The target is UDP-N-acetylglucosamine kinase from Domibacillus.

Target sequence: MDINGLTALFSKKEQHTYLVAIDGGGGAGKSTLARALQQSLSSGAVIVHADDFYALSSRRSSEIGGGWDLKRLEEQVLKPLSQNKPARYERYDWETDQLAEAHDVPAGGFVIVEGCYTMVRPLLPYYHFKIWVESPEELRLERGIERDGEEKRHLWEELWMPAEKVYMREQNPTDSADIVVSGTGGDDLTILSARN

Starting nanobody, numbered sequentially along the chain: EVQLVESGGGLVQAGGSLRLSCAASGRSFSSYDMGWFRQAPGKERTFVARIMWNDGSTYYADSVKGRFTISRDNAKNTVYLQMNSLKPEDTAIYYCAADAGYGSKPGGSYWGQGTQVTVSS

The predicted pose of the binder on its target:
């Protein structure tokens, strides 16, 4: 299946917002898929990155997805768009650990919400289509170390990937996905599973 | 896991200077973005300064830019905040923080117990 085959599964009504989730472990290939989908959609699409929704450092917790401000993602993005209203969200700024400028997302088009933990159970009802990107743990770690450097290996191995395993075990986000795609492929999509 | 202990707080007259230190113990200090935050009475904890793990880039809240300087010494596992031209509105508990997450994923934040800075007029 190619990217056009994937977008053919979307059931968007004209002038109605269509929310697509892309989730997967760190290093799985989520951003690459999001960009490919955006380019393939004839009306264009807006990508909302979960990385804009990290929680302020003082508010992070050890709960599943607790490093992200998932309530802000829900309130500022998912709720208004699911009601076919425009969204306006504040970007989390890593450098200052504060909310920074706002971004507008018009209603009525495709909106791709991409990032880790975007498919936690409370958020699932908002999405019209849900994609899980799967890649082998060894590849995801290799990609993470290439990006972050060897100094961060212990965080990948001992903190980030174990937290993702808890999420996957306890909420089974792959079971909630409409399609599971491999994050190891080139231009052609490798489909690992699909729902009717 | 990282443990952080701040020191160097105290009472200082407006216009004076103070240097805070944050001693870190535990794993891989050099892999963390380090920061200083402050909490004035009755207010939320707010960002003051941050220094990045990878290239040492620094960032400051507008209210302290030009007066405060953050630095780190990875060999000593220590972060510093040099505070010059202090004002009464700088009065707060100052917290050191370690964050694993810049440019990748949040791993949680580690916080010290804070050190009081009081600036008298």
């Amino acid at each position: 299946m190619d990217i056009n085959g994937l977008t053919a599964l979307f059931s968007k009504k004209e002038q109605h917002t269509y929310l697509v989730a892309i989730d997967g472990g760190g290093g799985a290939g989520k951003s690459t898929l999001a960009r490919a989908l955006q380019q393939s959609l004839s009306s264009g699409a807006v990508i909302v990155h979960a990385d804009d929704f990290y929680a302020l450092s003082s508010r992070r917790s050890s709960e599943i997805g607790g490093g992200w401000d998932l309530k802000r993602l829900e309130e500022q993005v998912l709720k208004p768009l699911s009601q076919n209203k425009p969204a306006r969200y504040e970007r989390y700024d890593w450098e200052t650990d504060q909310l920074a400028e706002a971004h507008d997302v018009p209603a009525g088009g495709f909106v791709i919400v991409e990032g880790c933990y975007t498919m936690v159970r409370p958020l699932l009802p908002y999405y019209h289509f849900k994609i899980w990107v799967e890649s082998p743990e060894e590849l995801r770690l290799e990609r993470g170390i290439e990006r972050d450097g060897e100094e961060k290996r212990h965080l990948w191995e001992e903190l980030w990937m174990p937290a993702e395993k808890v999420y996957m075990r306890e909420q089974n986000p792959t079971d909630s996905a409409d399609i599971v795609v491999s994050g190891t492929g080139g231009d052609d999509l490798t489909i690992l599973s699909a729902r009717n | 896991e990282v443990q952080l202990v701040e020191s160097g707080g105290g009472l200082v007259q407006a216009g004076g200077s103070l240097r805070l230190s944050c001693a870190a113990s535990g794993r891989s200090f050099s892999s963390y973005d380090m920061g200083w935050f402050r909490q004035a009475p009755g207010k939320e904890r707010t960002f003051v300064a941050r220094i990045m793990w990878n290239d040492g880039s620094t960032y400051y809240a507008d209210s302290v830019k030009g007066r405060f300087t953050i630095s780190r010494d990875n060999a000593k596992n220590t972060v510093y905040l040099q505070m010059n031209s202090l004002k009464p509105e700088d009065t707060a508990i100052y917290y050191c923080a370690a964050d694993a997450g810049y440019g990748s994923k949040p791993g949680g934040s580690y916080w010290g117990q804070g050190t009081q800075v009081t600036v008298s007029s």

All structures and effects here are computed, and none has been confirmed by experiment.

## Trial 1

S104R replaces a CDR3 serine that hydrogen-bonds to target D148, rests against W160 and reaches Y54 through its backbone. The replacement is predicted to be strongly deleterious. The model no longer places the nanobody with confidence, probably because arginine is too long for this spot. The starting design remains the running best.

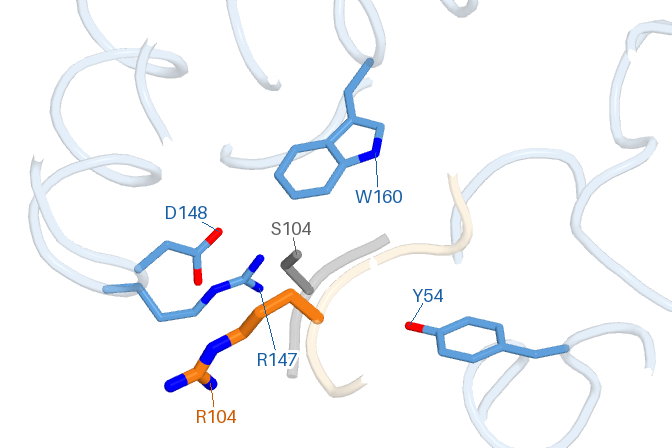
S104R near target Y54, R147, D148 and W160, with the old side chain gray, the new one orange and target residues blue. Only one of the repeated predictions is pictured each time, with dashes for its possible hydrogen bonds; the text goes by what most predictions agree on, which may be fewer bonds.

## Trial 2

W53Y+Y102S+G103R changes CDR2 and CDR3. W53 lies against target D148, E151 and K152, Y102 leans on W94, and G103 only grazes R147 and D148.

Predicted affinity is higher, making this the running best. Y53 keeps the contacts with target E151 and K152 and hydrogen-bonds to the D148 backbone, while S102 also bonds to D148. R103 covers target W94 and E95, forms a salt bridge with E95 and makes a backbone bond to Y54. Arginine plausibly suits this aromatic and acidic patch, though the credit cannot be assigned to one replacement.

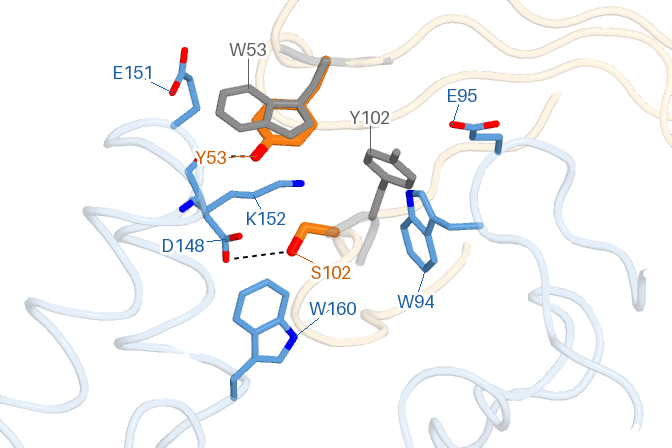
W53Y and Y102S near target W94, D148, E151 and K152.

## Trial 3

A100L enlarges a CDR3 alanine that touches target L155 and makes a backbone hydrogen bond to K152. Predicted affinity is much lower, and the variant is dropped. No reliable binding mode emerges, which suggests that leucine lacks room despite having a hydrophobic neighbor.

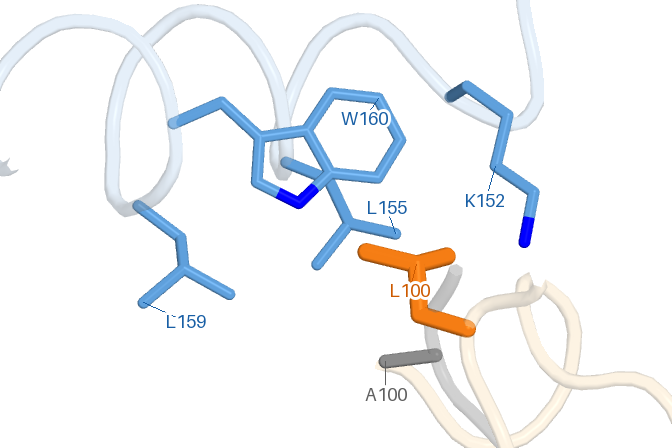
A100L overlaid on the earlier pose, near target K152, L155, L159 and W160.

## Trial 4

K105R swaps a CDR3 lysine that lies against target W156 and W160, pairs with E164 and makes a backbone bond to Y54. This is predicted to be beneficial and joins the running best. The arginine keeps the salt bridge and backbone bond, and now sits against target W68, W160 and E164. Its flat guanidinium group likely suits the tryptophan rings while still supplying the positive charge.

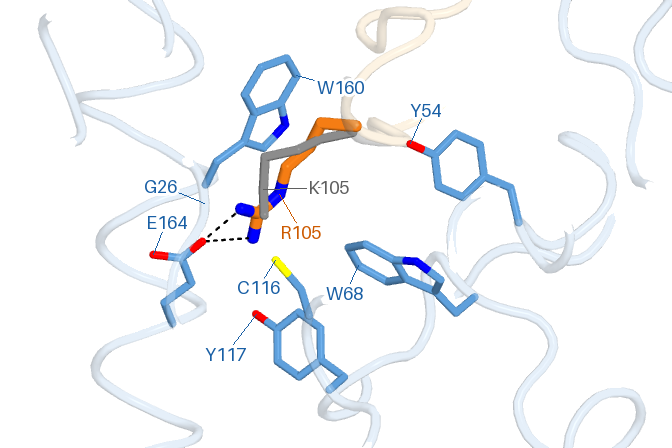
K105R among target Y54, W68, W160 and E164.

## Trial 5

N54D alters a CDR2 asparagine with no consistent target contact. The predicted effect is neutral, so the running best stands. The aspartate finds no lasting partner either, and its charge is presumably too far from the target to matter.

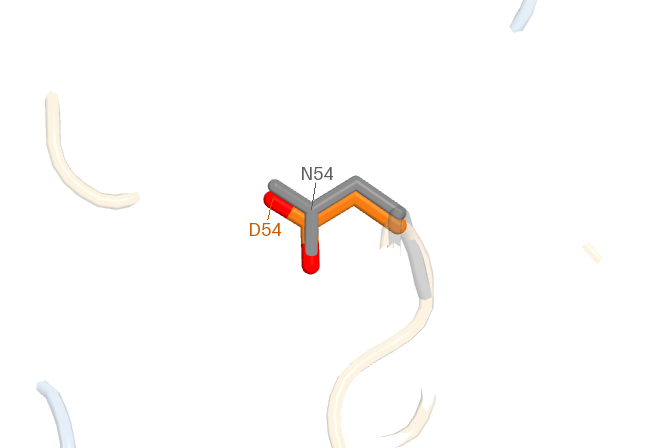
Binder replacement N54D, with no target residue near enough to draw.

## Trial 6

M52T shortens a CDR2 methionine resting on target W94 and E95. It is predicted to be deleterious and is not kept. Threonine only brushes target W94, and binder D33 loses its hydrogen bond to that residue. In this background, the shorter side chain may leave the patch less well covered.

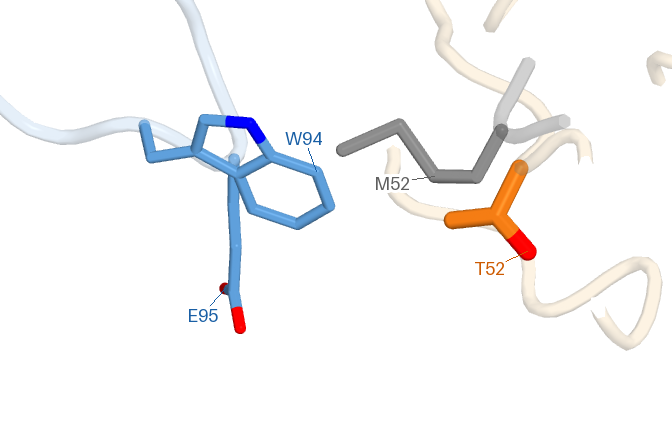
M52T beside target W94 and E95.

## Trial 7

M52R+Y53W+S109T changes the same methionine, the tyrosine bonded to the target D148 backbone, and a CDR3 serine that touches target S57 and bonds to its backbone.

Predicted affinity is lower, leaving the running best unchanged. R52 gains a salt bridge with target E95 and T109 keeps the S57 bond, but W53 loses the D148 bond. Binder framework residues F37 and F47 also lose contact with target D97 and T96, respectively. Together, these losses may outweigh the new charge pair.

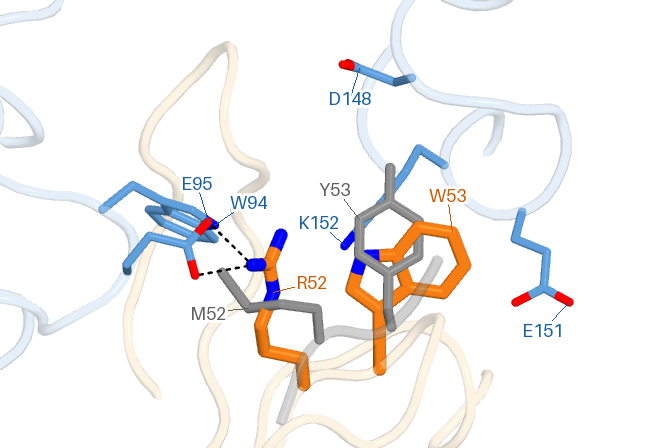
Y53W and M52R near target W94, E95, D148, E151 and K152.

## Trial 8

M52T+D55G+S109V combines replacements at M52, which covers target W94 and E95, at CDR2 residue D55, which has no regular partner, and at S109, which bonds to target S57.

The combination is predicted to be strongly beneficial, and all three enter the running best. T52 again only skims target W94, G55 makes no steady contact, and V109 sits against S57 without the hydrogen bond. In CDR1, binder S28 gains contact with target H154, and S31 with L155 and the E151 backbone.

The local contacts do not explain so large a gain. Since M52T alone is unfavorable, the benefit presumably comes from the other replacements or the combination, perhaps through a change in how the loops sit.

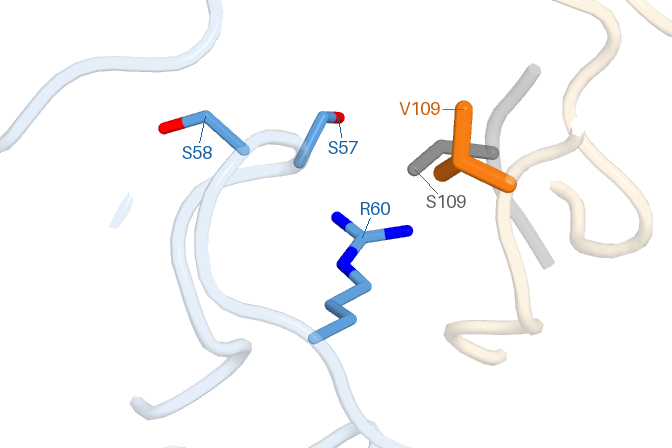
S109V near target S57, S58 and R60.

## Trial 9

D33I+Y59H+S102E touches all three CDRs. D33 forms a salt bridge with target K152, Y59 rests on W94 and E95, and the S102 backbone bonds to W94.

Predicted affinity is far lower, and the set is discarded. I33 touches target W94, H59 shifts to T96, and E102 takes over the K152 salt bridge while pressing against D148 and W160. Binder S31 and Y32 lose contact with target L155. Placing glutamate beside an acidic residue and loosening CDR1 could both contribute.

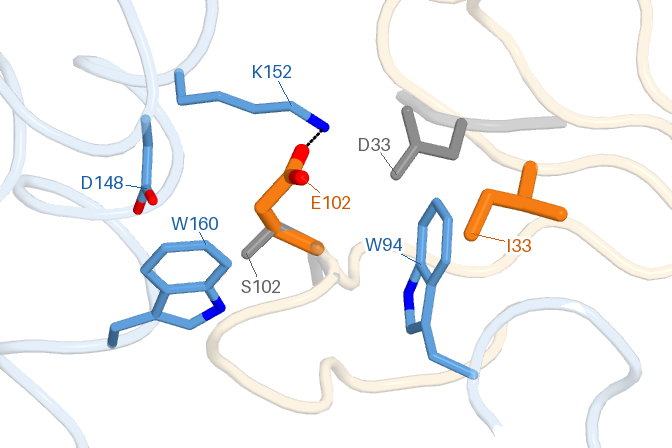
S102E and D33I near target W94, D148, K152 and W160.

## Trial 10

A100P+S102Y+P106G reworks CDR3. The backbones of A100 and S102 now bond to target W160 and W94, respectively, and P106 nestles against Y54, G67 and W68.

The set is predicted to be highly deleterious and is not adopted. The model cannot settle on a complex. Moving a rigid proline within the loop may disrupt the shape that presents its backbone to the target, although the tyrosine could also contribute.

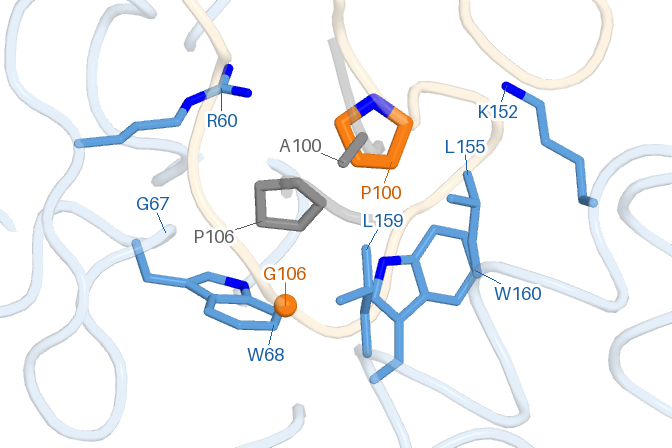
P106G and A100P overlaid on the earlier pose, near target G67, W68, L155 and W160.

## Trial 11

Y53K+G101Y+R103K replaces the tyrosine lying on target E151 and K152, a CDR3 glycine whose backbone bonds to K152, and the arginine engaging W94 and E95.

Predicted affinity is much lower, so the running best holds. With no trustworthy pose, the cause is uncertain. A tyrosine may not fit where glycine approaches so closely, and lysine at 53 could be repelled by target K152.

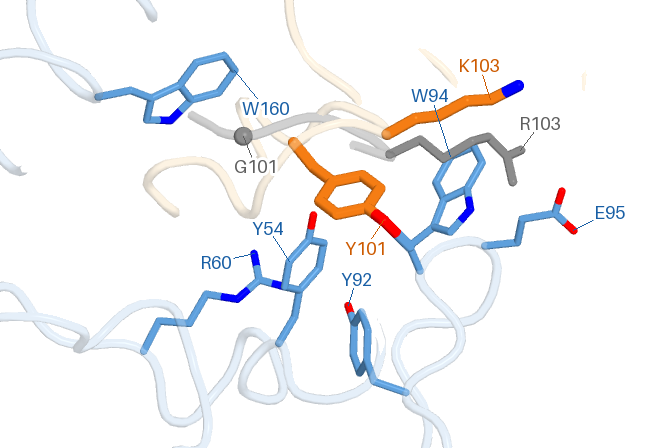
G101Y and R103K near target Y54, W94, E95 and W160.

## Trial 12

S31T+S104G+R105Q alters S31, which contacts target E151, K152 and L155, S104, which rests on R147, and R105, which contacts W68, W160 and E164.

These are predicted to be strongly deleterious together and are dropped. T31 retains only its backbone bond to target K152. G104 and Q105 still bond to target Y54, but the R147 and W68 contacts and the E164 salt bridge disappear. Losing the positive charge is a plausible cause, though it is not tested alone.

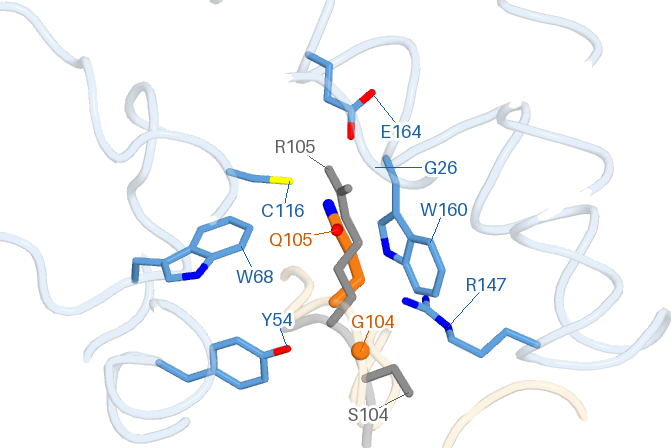
R105Q and S104G near target Y54, W68, R147, W160 and E164.

## Trial 13

S28Y+S104T+P106N changes the serines touching target H154 and R147, along with the proline against Y54, G67 and W68. Predicted affinity is far lower, and none is carried forward. The nanobody's placement becomes uncertain. Losing the proline's rigidity and aromatic contacts may be responsible, but so may the added bulk at either serine.

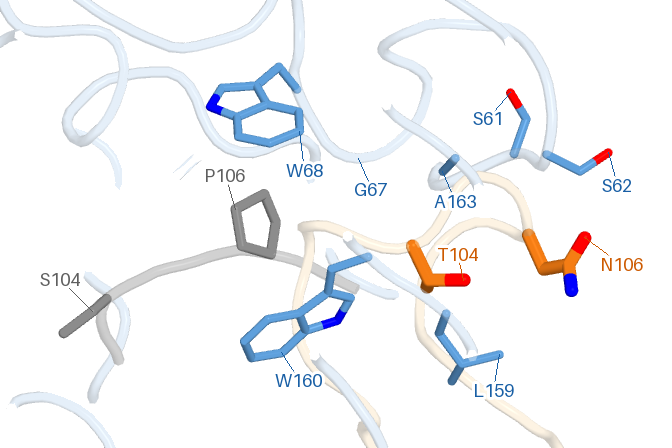
P106N and S104T overlaid on the earlier pose, near target G67, W68 and W160.

## Trial 14

S104D puts a negative charge on the serine that touches target R147 and makes a backbone bond to Y54. It is predicted to be neutral, and serine stays. The aspartate preserves both contacts and adds a salt bridge with target R147, but also sits close to D148. Attraction and repulsion probably cancel.

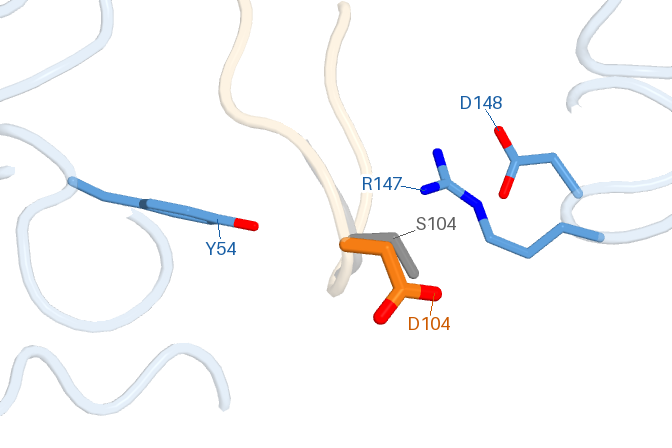
S104D near target Y54, R147 and D148.

## Trial 15

Y59R+S102T+V109I replaces the tyrosine on target W94 and E95, the serine bonded to W94, and the valine on S57.

The predicted effect is strongly deleterious, so the running best is retained. Binder R59 finds no stable partner, T102 moves to target K152, L155 and W160, and I109 shifts toward R60, S61 and S62. Binder D33 also loses its salt bridge. The pattern suggests a displaced CDR3 and a weaker hold on target W94.

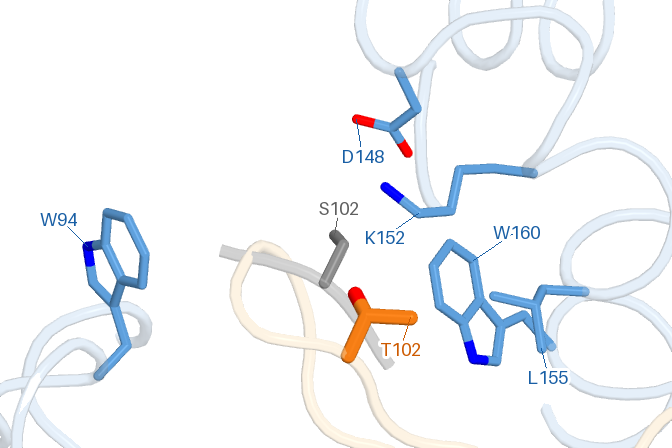
S102T near target W94, K152, L155 and W160.

## Trial 16

S31D+A100R+S102N changes the serine contacting target E151, K152 and L155, plus the residues whose backbones bond to W160 and W94. Predicted affinity is much lower, and the variant is rejected. No dependable pose results. Arginine may crowd position 100, as leucine appears to, and aspartate near target E151 could add repulsion.

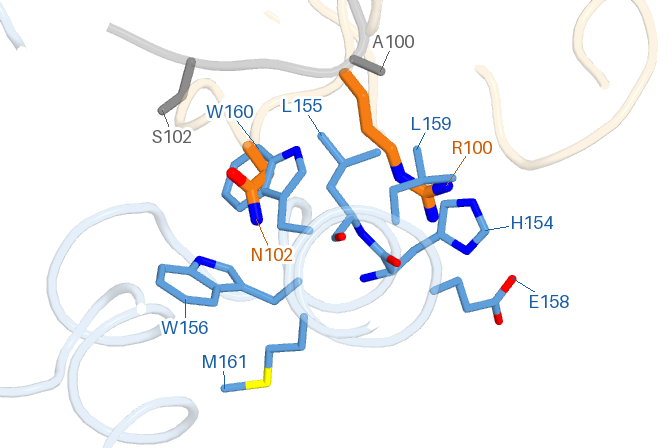
S102N and A100R overlaid on the earlier pose, near target L155, W156, L159 and W160.

## What the predictions favor

The overall best is the trial 8 design, carrying M52T+W53Y+D55G+Y102S+G103R+K105R+S109V. Its interface is confidently modelled, and its predicted affinity is much higher than at the start.

Final sequence: EVQLVESGGGLVQAGGSLRLSCAASGRSFSSYDMGWFRQAPGKERTFVARITYNGGSTYYADSVKGRFTISRDNAKNTVYLQMNSLKPEDTAIYYCAADAGSRSRPGGVYWGQGTQVTVSS

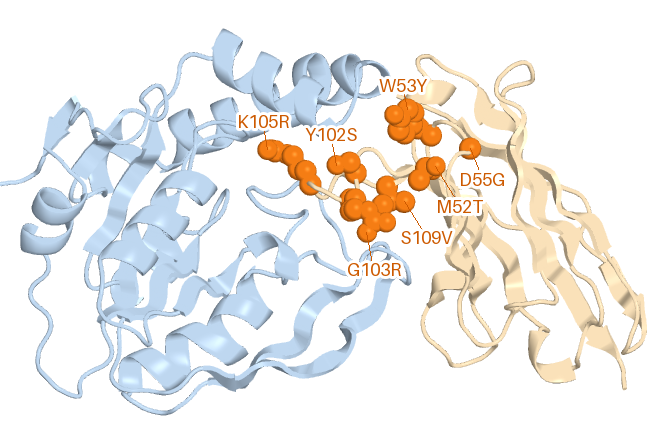
The final complex, with the target pale blue, the binder pale orange and changed side chains as orange spheres.

The predictions favor a CDR3 that bonds through its backbone to target Y54, R60, W94, K152 and W160 and places arginines where aromatic and acidic residues meet. Binder R105, against target W68, W160 and E164, is the only improvement shown in isolation. R103 plays a similar role at target W94 and E95. Around them, the favored pattern is small residues at binder positions 100, 101, 102 and 104, proline at 106 and valine at 109, although much of that evidence comes from combined replacements.

Outside CDR3, the favored design keeps S31 and Y32 against target L155, an acidic D33 opposite K152, and tyrosines at 53 and 59 against E151/K152 and W94/E95, respectively. Framework residues F37, E44, F47 and W111 extend the interface to target S57 through R59, T96 and D97.

The clearest thing to avoid is bulk at binder positions 100 and 104. Replacing P106 or removing the charge at 105 also looks risky, and a new salt bridge brings no assured gain in predicted affinity if it sits beside a like charge or comes with lost contacts elsewhere.